# Side-chain changes in a minibinder against alternative oxidase

The surface this binder covers is a largely helical patch of alternative oxidase from Sordariomycetes, where aromatic and aliphatic side chains lie beside charged ones and a short loop. The binder has 63 residues and meets the patch mainly with its first helix, helped by the following loop and second helix. All structures and binding effects here are computed, and only experiments could confirm them.

Target sequence: MVAGMLRHLHSLRRLKRDNGWIETLLEESYNERMHLLTFMKMSEPGWFMKTMILGAQGVFFNAMFLSYLISPKITHRFVGYLEEEAVHTYTRCIHEIERGDLPKWSDPAFEVPEIAVTYWRMPEGKRSMRDLLLYIRADEACHRGVNHTLSNLNNKEDPNPFVSDYKAGSDRQRPINPALKPTGYEREEVIG

Starting binder: DDDEDDDLLKFPAKIGGALLSVTLKLIATGTVNDPSAIFAAIIEFQRQAAKHYAEYEKKKAAR

Each step changes the incumbent, meaning the best design so far, and is compared with it.

## Step 1: Gly16Ile/Ala28Val

Following Gly16Ile/Ala28Val, the binder is predicted to bind far more weakly. In the starting first helix, Gly16 only grazes target Leu82, while Ala28 rests against target Leu102 and Trp105. The variant cannot be placed reliably on the target. Added bulk may keep the helix from seating, but either change could be responsible, and both are dropped.

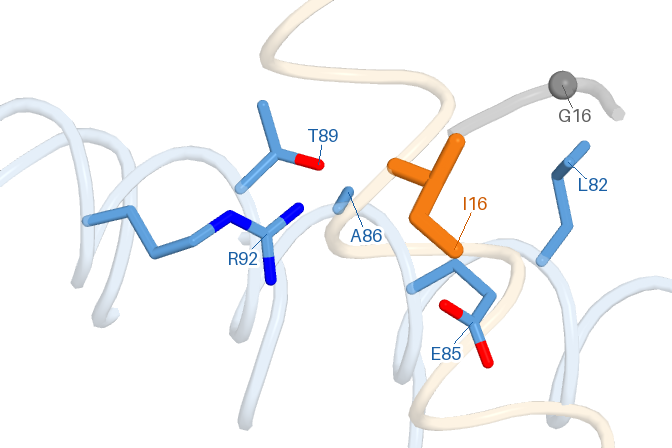
Gly16Ile overlaid on the earlier pose, with the old residue gray, the new one orange, and target Leu82, Glu85, Ala86, Thr89 and Arg92 blue. Here and below, any dashes link polar atoms that lie close in one sampled model; only those that persist from model to model count as bonds in the text.

## Step 2: Thr29Asp

Versus the incumbent, the Thr29Asp variant is predicted to be much the weaker binder. Thr29, late in the first helix, has no lasting target contact, and the variant has no dependable bound pose. The contacts do not explain the loss. The starting design stays.

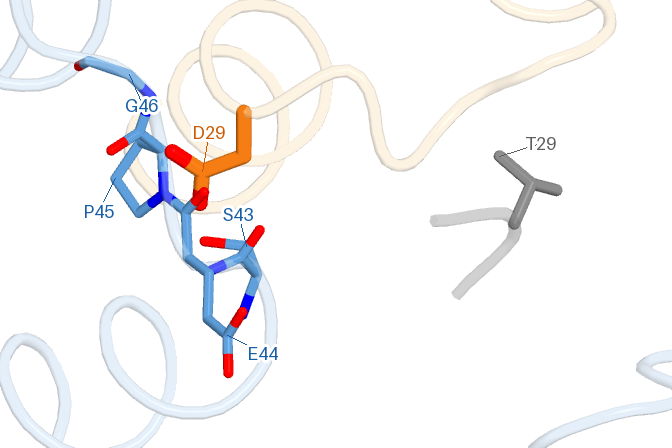
Thr29Asp overlaid on the earlier pose, with target Ser43, Glu44, Pro45 and Gly46.

## Step 3: Phe39Arg

Computed affinity following Phe39Arg turns out higher. Binder position 39 lies in the second helix, and neither side chain holds a contact with the target. Arginine may suit a solvent-facing site better than phenylalanine, though the interface itself offers no explanation. This variant becomes the incumbent.

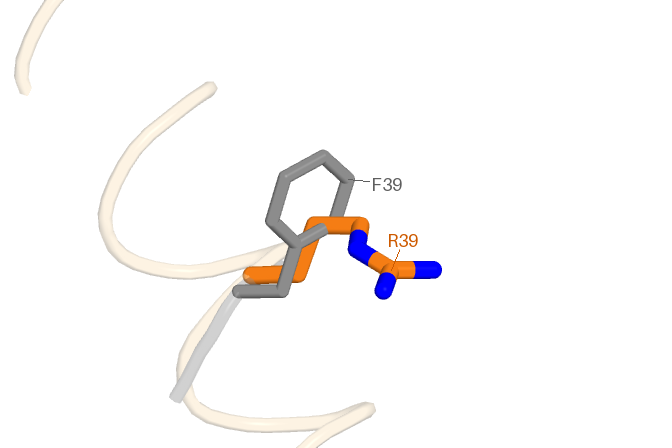
Binder Phe39Arg, with no target residue near enough to draw.

## Step 4: Lys10Phe

The Lys10Phe variant is expected to bind far less avidly than the incumbent. Lys10, in the first helix, lies against target Tyr81, which phenylalanine hardly reaches. A flexible run of methylenes can probably settle along the tyrosine in a way that a rigid ring cannot here. Lys10 stays.

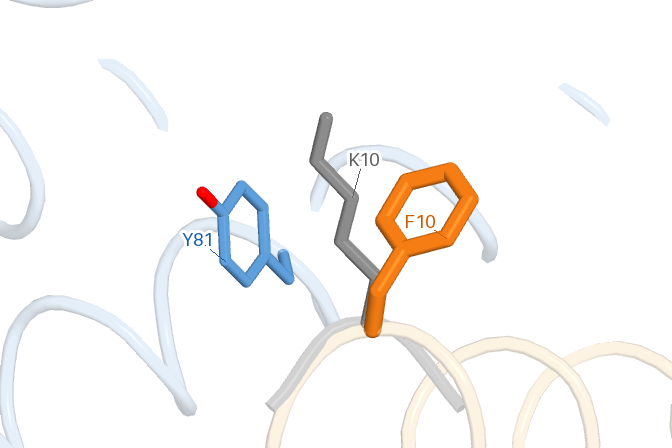
Lys10Phe beside target Tyr81.

## Step 5: Thr29Asp/Ser36Lys

Following Thr29Asp/Ser36Lys, the binder is predicted to bind more strongly. Neither position 29 nor position 36, in the second helix, steadily touches the target before or after. Elsewhere, binder Lys25 loses its salt bridge to target Glu96, so the contacts leave the gain unexplained.

Thr29Asp alone fares badly in step 2, but that design lacks Arg39 as well as Lys36, so the difference cannot be assigned to Lys36 alone. Both changes are carried forward.

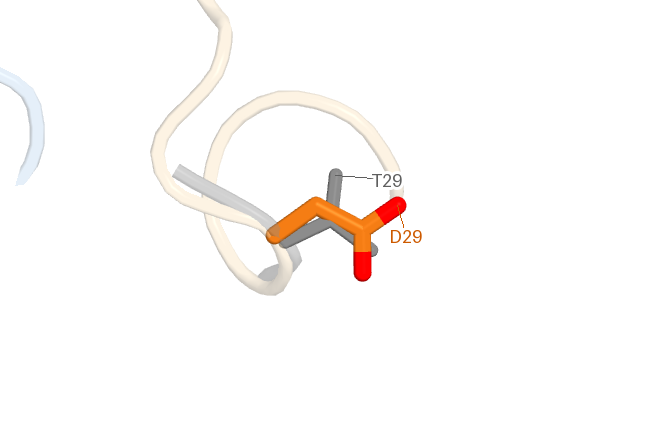
Thr29Asp, with no target residue close enough to show.

## Step 6: Leu9Arg

Versus the incumbent, Leu9Arg gives the weaker binder in the prediction. Leu9, early in the first helix, nestles among target Ile74, Arg77, Phe78 and Tyr81, whereas arginine only brushes Tyr81. A positive charge probably suits this mostly nonpolar patch poorly, especially beside Arg77. A new salt bridge from binder Lys10 to target Glu84 does not make up the difference, and Leu9 stays.

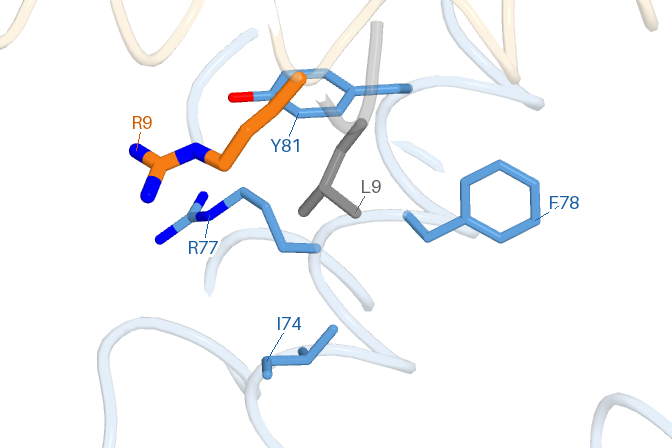
Leu9Arg with target Ile74, Arg77, Phe78 and Tyr81.

## Step 7: Leu8Glu

Predicted affinity following Leu8Glu is essentially unchanged. Neither leucine nor glutamate at this first-helix position keeps a target contact. Adjacent helical residues point about a hundred degrees apart, which may be why a charge is tolerated right next to binder Leu9. The incumbent keeps Leu8.

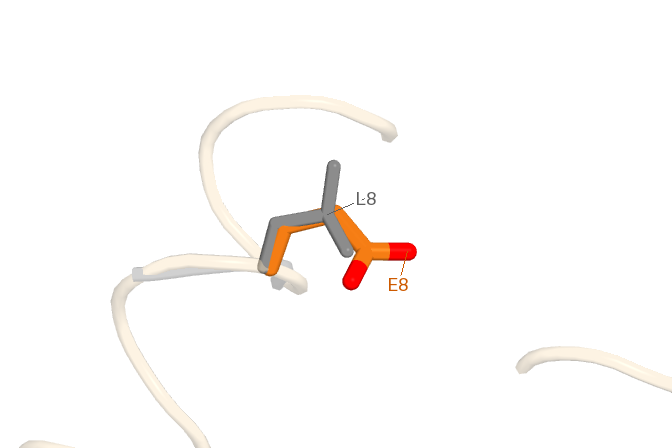
Leu8Glu, with no target residue within drawing range.

## Step 8: Lys14Asn

The Lys14Asn variant is expected to bind much less avidly than the incumbent. Lys14, in the first helix, lies along target Glu85 and forms a salt bridge with it. With asparagine, no reliable pose emerges. The shorter, neutral side chain cannot form that ion pair, which plausibly helps to position the helix. Lys14 stays.

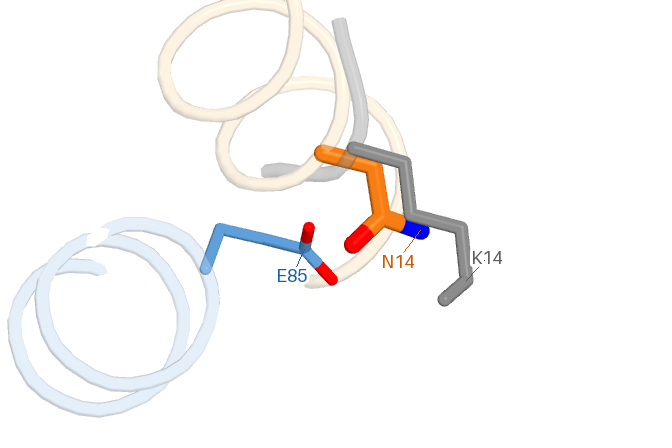
Lys14Asn with target Glu85.

## Step 9: Leu24Phe

Following Leu24Phe, the binder is modelled as binding more weakly. Leu24, in the first helix, sits against target Phe39 and Tyr90. Phenylalanine keeps these partners and also reaches target Thr89, Cys93, Trp105 and Leu133. However, binder Leu9 loses target Phe78, and binder Leu20 loses target Tyr90. The larger ring may gain its local contacts by shifting the rest of the helix. Leu24 stays.

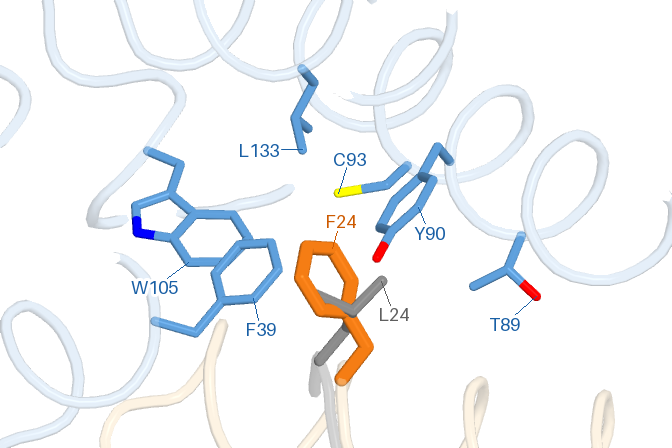
Leu24Phe among target Phe39, Thr89, Tyr90, Cys93, Trp105 and Leu133.

## Step 10: Leu24Gly

Versus the incumbent, the Leu24Gly variant is predicted to be by far the weaker binder. The packing against target Phe39 and Tyr90 disappears, leaving a faint touch on target Trp105. Glycine probably leaves a hollow and may also loosen the helix. Together with step 9, this suggests a site that prefers a medium-sized nonpolar side chain, and leucine is retained.

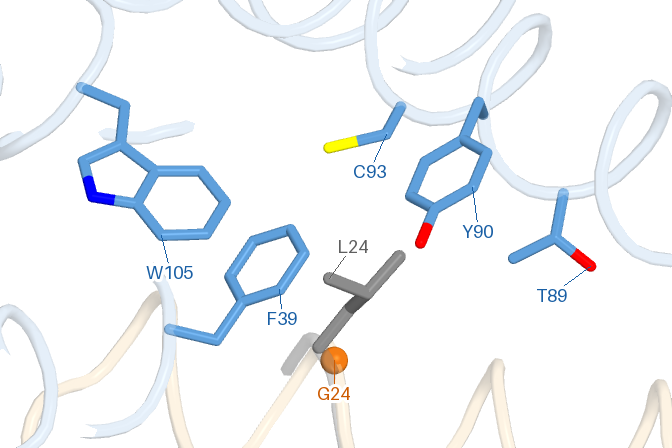
Leu24Gly with target Phe39, Thr89, Tyr90, Cys93 and Trp105.

## Step 11: Lys10Trp/Asn33Phe

Computed affinity following Lys10Trp/Asn33Phe turns out far lower. Tryptophan scarcely meets target Tyr81, the packing partner of Lys10. In the binder loop, Asn33 hydrogen-bonds to the backbone of target Glu44 and Gly46 and leans on Pro45. Phenylalanine contacts target Ser43, Pro45 and Met49, but its side chain cannot make those bonds. Binder Ile27 also loses target Ser43, and binder Ile38 loses target Met49.

Both changes could contribute, and step 4 shows that an aromatic at position 10 can be very costly by itself. Neither is kept.

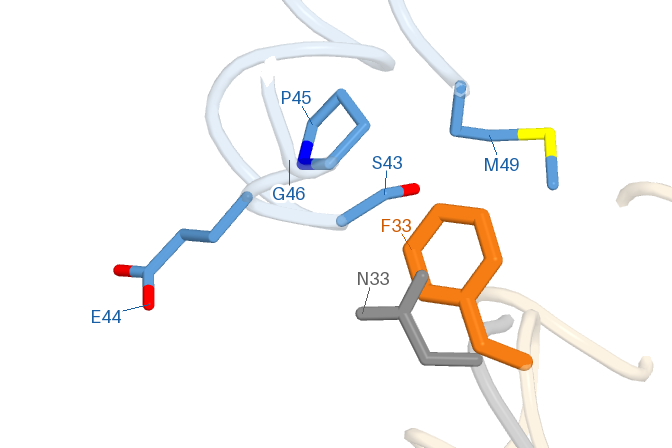
Asn33Phe with target Ser43, Glu44, Pro45, Gly46 and Met49.

## Step 12: Ala13Thr

The Ala13Thr variant is expected to bind less avidly than the incumbent. Ala13, in the first helix, fits against target Tyr81 and Leu82, and threonine adds target Phe78 to these. Its branched, partly polar side chain may crowd a close nonpolar fit, and it is also less favorable in a helix. Ala13 stays.

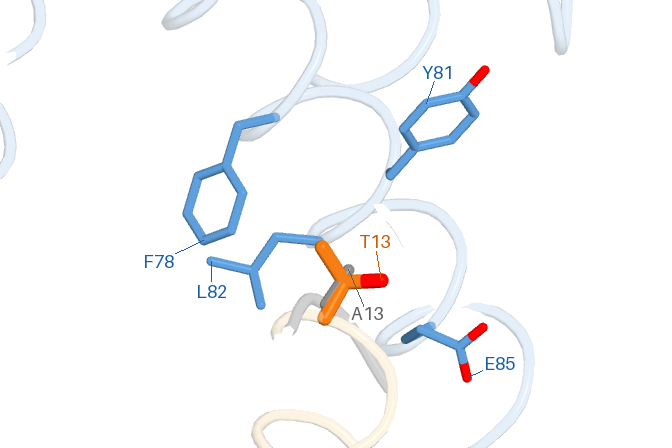
Ala13Thr with target Phe78, Tyr81, Leu82 and Glu85.

## Step 13: Pro12Leu

Following Pro12Leu, the binder is predicted to bind more strongly. Both residues rest on target Phe78, so the partner is the same. Leucine restores the backbone amide hydrogen that proline lacks, which may steady the first helix, and it may also fit the ring better. The change joins the incumbent.

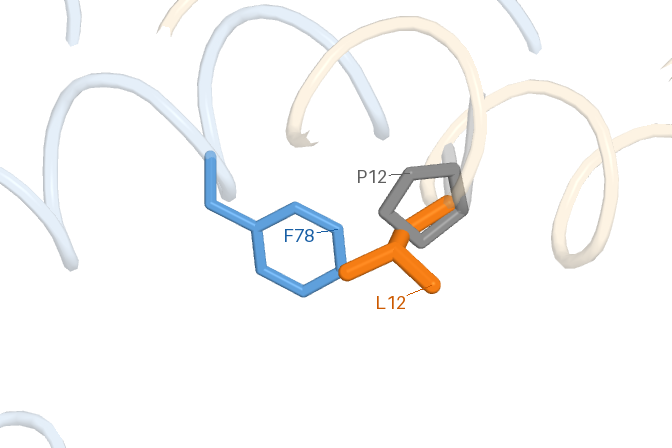
Pro12Leu beside target Phe78.

## Step 14: Val32Ala

Versus the incumbent, the Val32Ala variant is predicted to be about as good a binder. Val32, in the loop, touches target Ser43 and Pro45, while alanine keeps only Ser43. Binder Asn33 gains a hydrogen bond to the backbone of target Ser43 but loses its packing against Pro45. Binder Ala28 gains target Leu102, and binder Ile38 loses target Met49. These exchanges may roughly cancel, and Val32 stays.

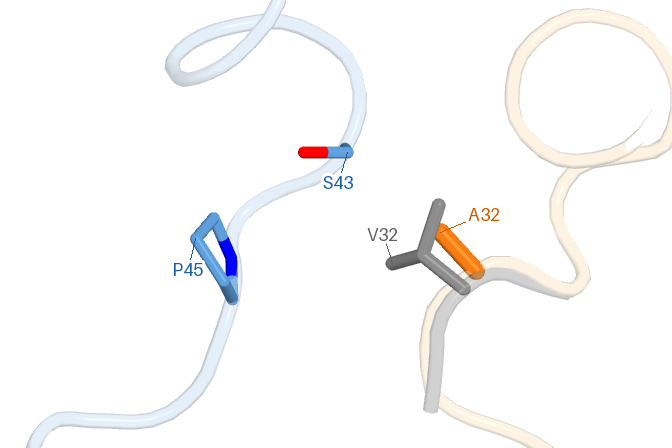
Val32Ala with target Ser43 and Pro45.

## Step 15: Asp29Leu

Modelled affinity following Asp29Leu is about the same. Asp29 only skims target Lys104, and leucine has no persistent contact. The salt bridge from binder Lys25 to target Glu96 returns, and binder Ala28 picks up target Leu102, without net benefit. Aspartate therefore seems dispensable in this background, though it remains in the incumbent.

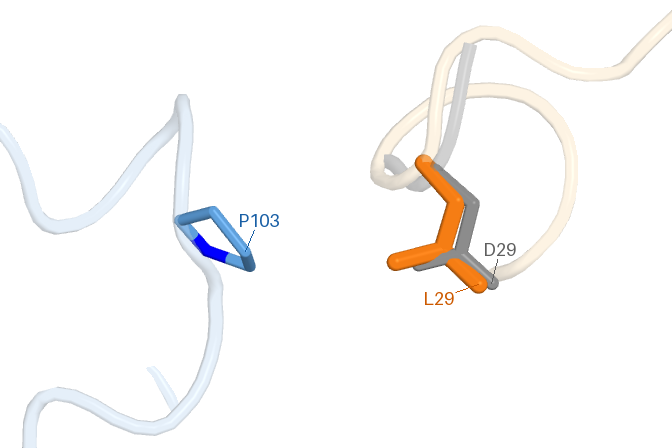
Asp29Leu with target Pro103.

## Step 16: Leu12Tyr

The Leu12Tyr variant is expected to bind about as well as the incumbent. Leucine lies against target Phe78, whereas tyrosine makes only glancing contact. That this costs little suggests the gain in step 13 owes more to removing proline than to specific packing by leucine. Leu12 stays.

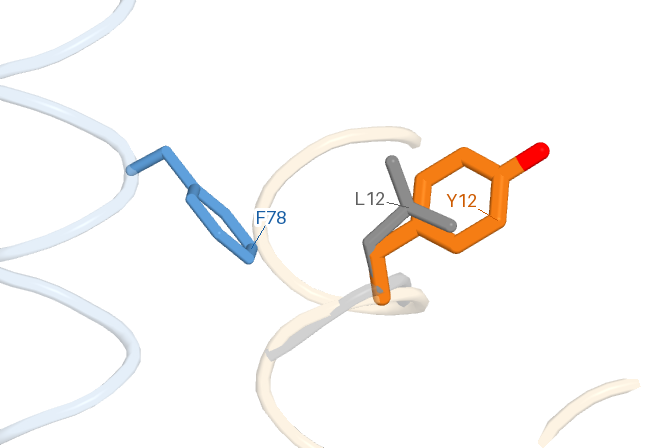
Leu12Tyr beside target Phe78.

## The final design: Pro12Leu/Thr29Asp/Ser36Lys/Phe39Arg

The best design of the series is the incumbent from step 13. It is predicted to bind far more strongly than the start, and its interface is modelled with confidence.

Final binder: DDDEDDDLLKFLAKIGGALLSVTLKLIADGTVNDPKAIRAAIIEFQRQAAKHYAEYEKKKAAR

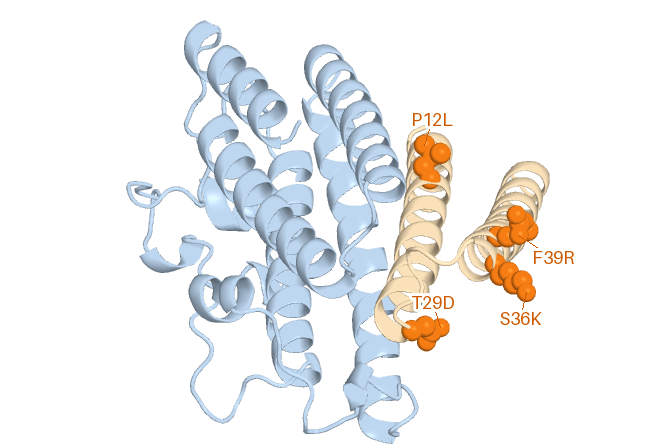
The whole final complex, with the target pale blue, the binder pale orange, and side chains that differ from the start as orange spheres.

## What this target wants from a binder

The predictions favor a helix with a closely fitted nonpolar face. Binder Leu9 covers the patch around target Ile74, Phe78 and Tyr81, and a small Ala13 sits against target Tyr81 and Leu82. A medium-sized Leu24 meets target Phe39 and Tyr90. Binder Leu20, Ile27 and Ala28 continue this face, though none is tested alone. Lysine is favored at binder position 10, lying along target Tyr81, and at position 14, pairing with target Glu85.

Beyond that helix, the favored design keeps Asn33 hydrogen-bonded to the target's loop backbone and Ile38 against target Met49, although their separate worth is unknown. Binder positions 8 and 32 tolerate the changes tried, and position 12 does about equally well with leucine or tyrosine. Away from steady contact, the predictions favor binder Arg39 and the Asp29/Lys36 combination, with the effect of Asp29 depending on its background.

The computed results argue against proline at binder position 12, arginine at 9, aromatics at 10, threonine at 13, a short neutral residue at 14, either phenylalanine or glycine at 24, and enlarging 16 and 28 together. They favor side chains that fit their sites over those that simply touch more of the target.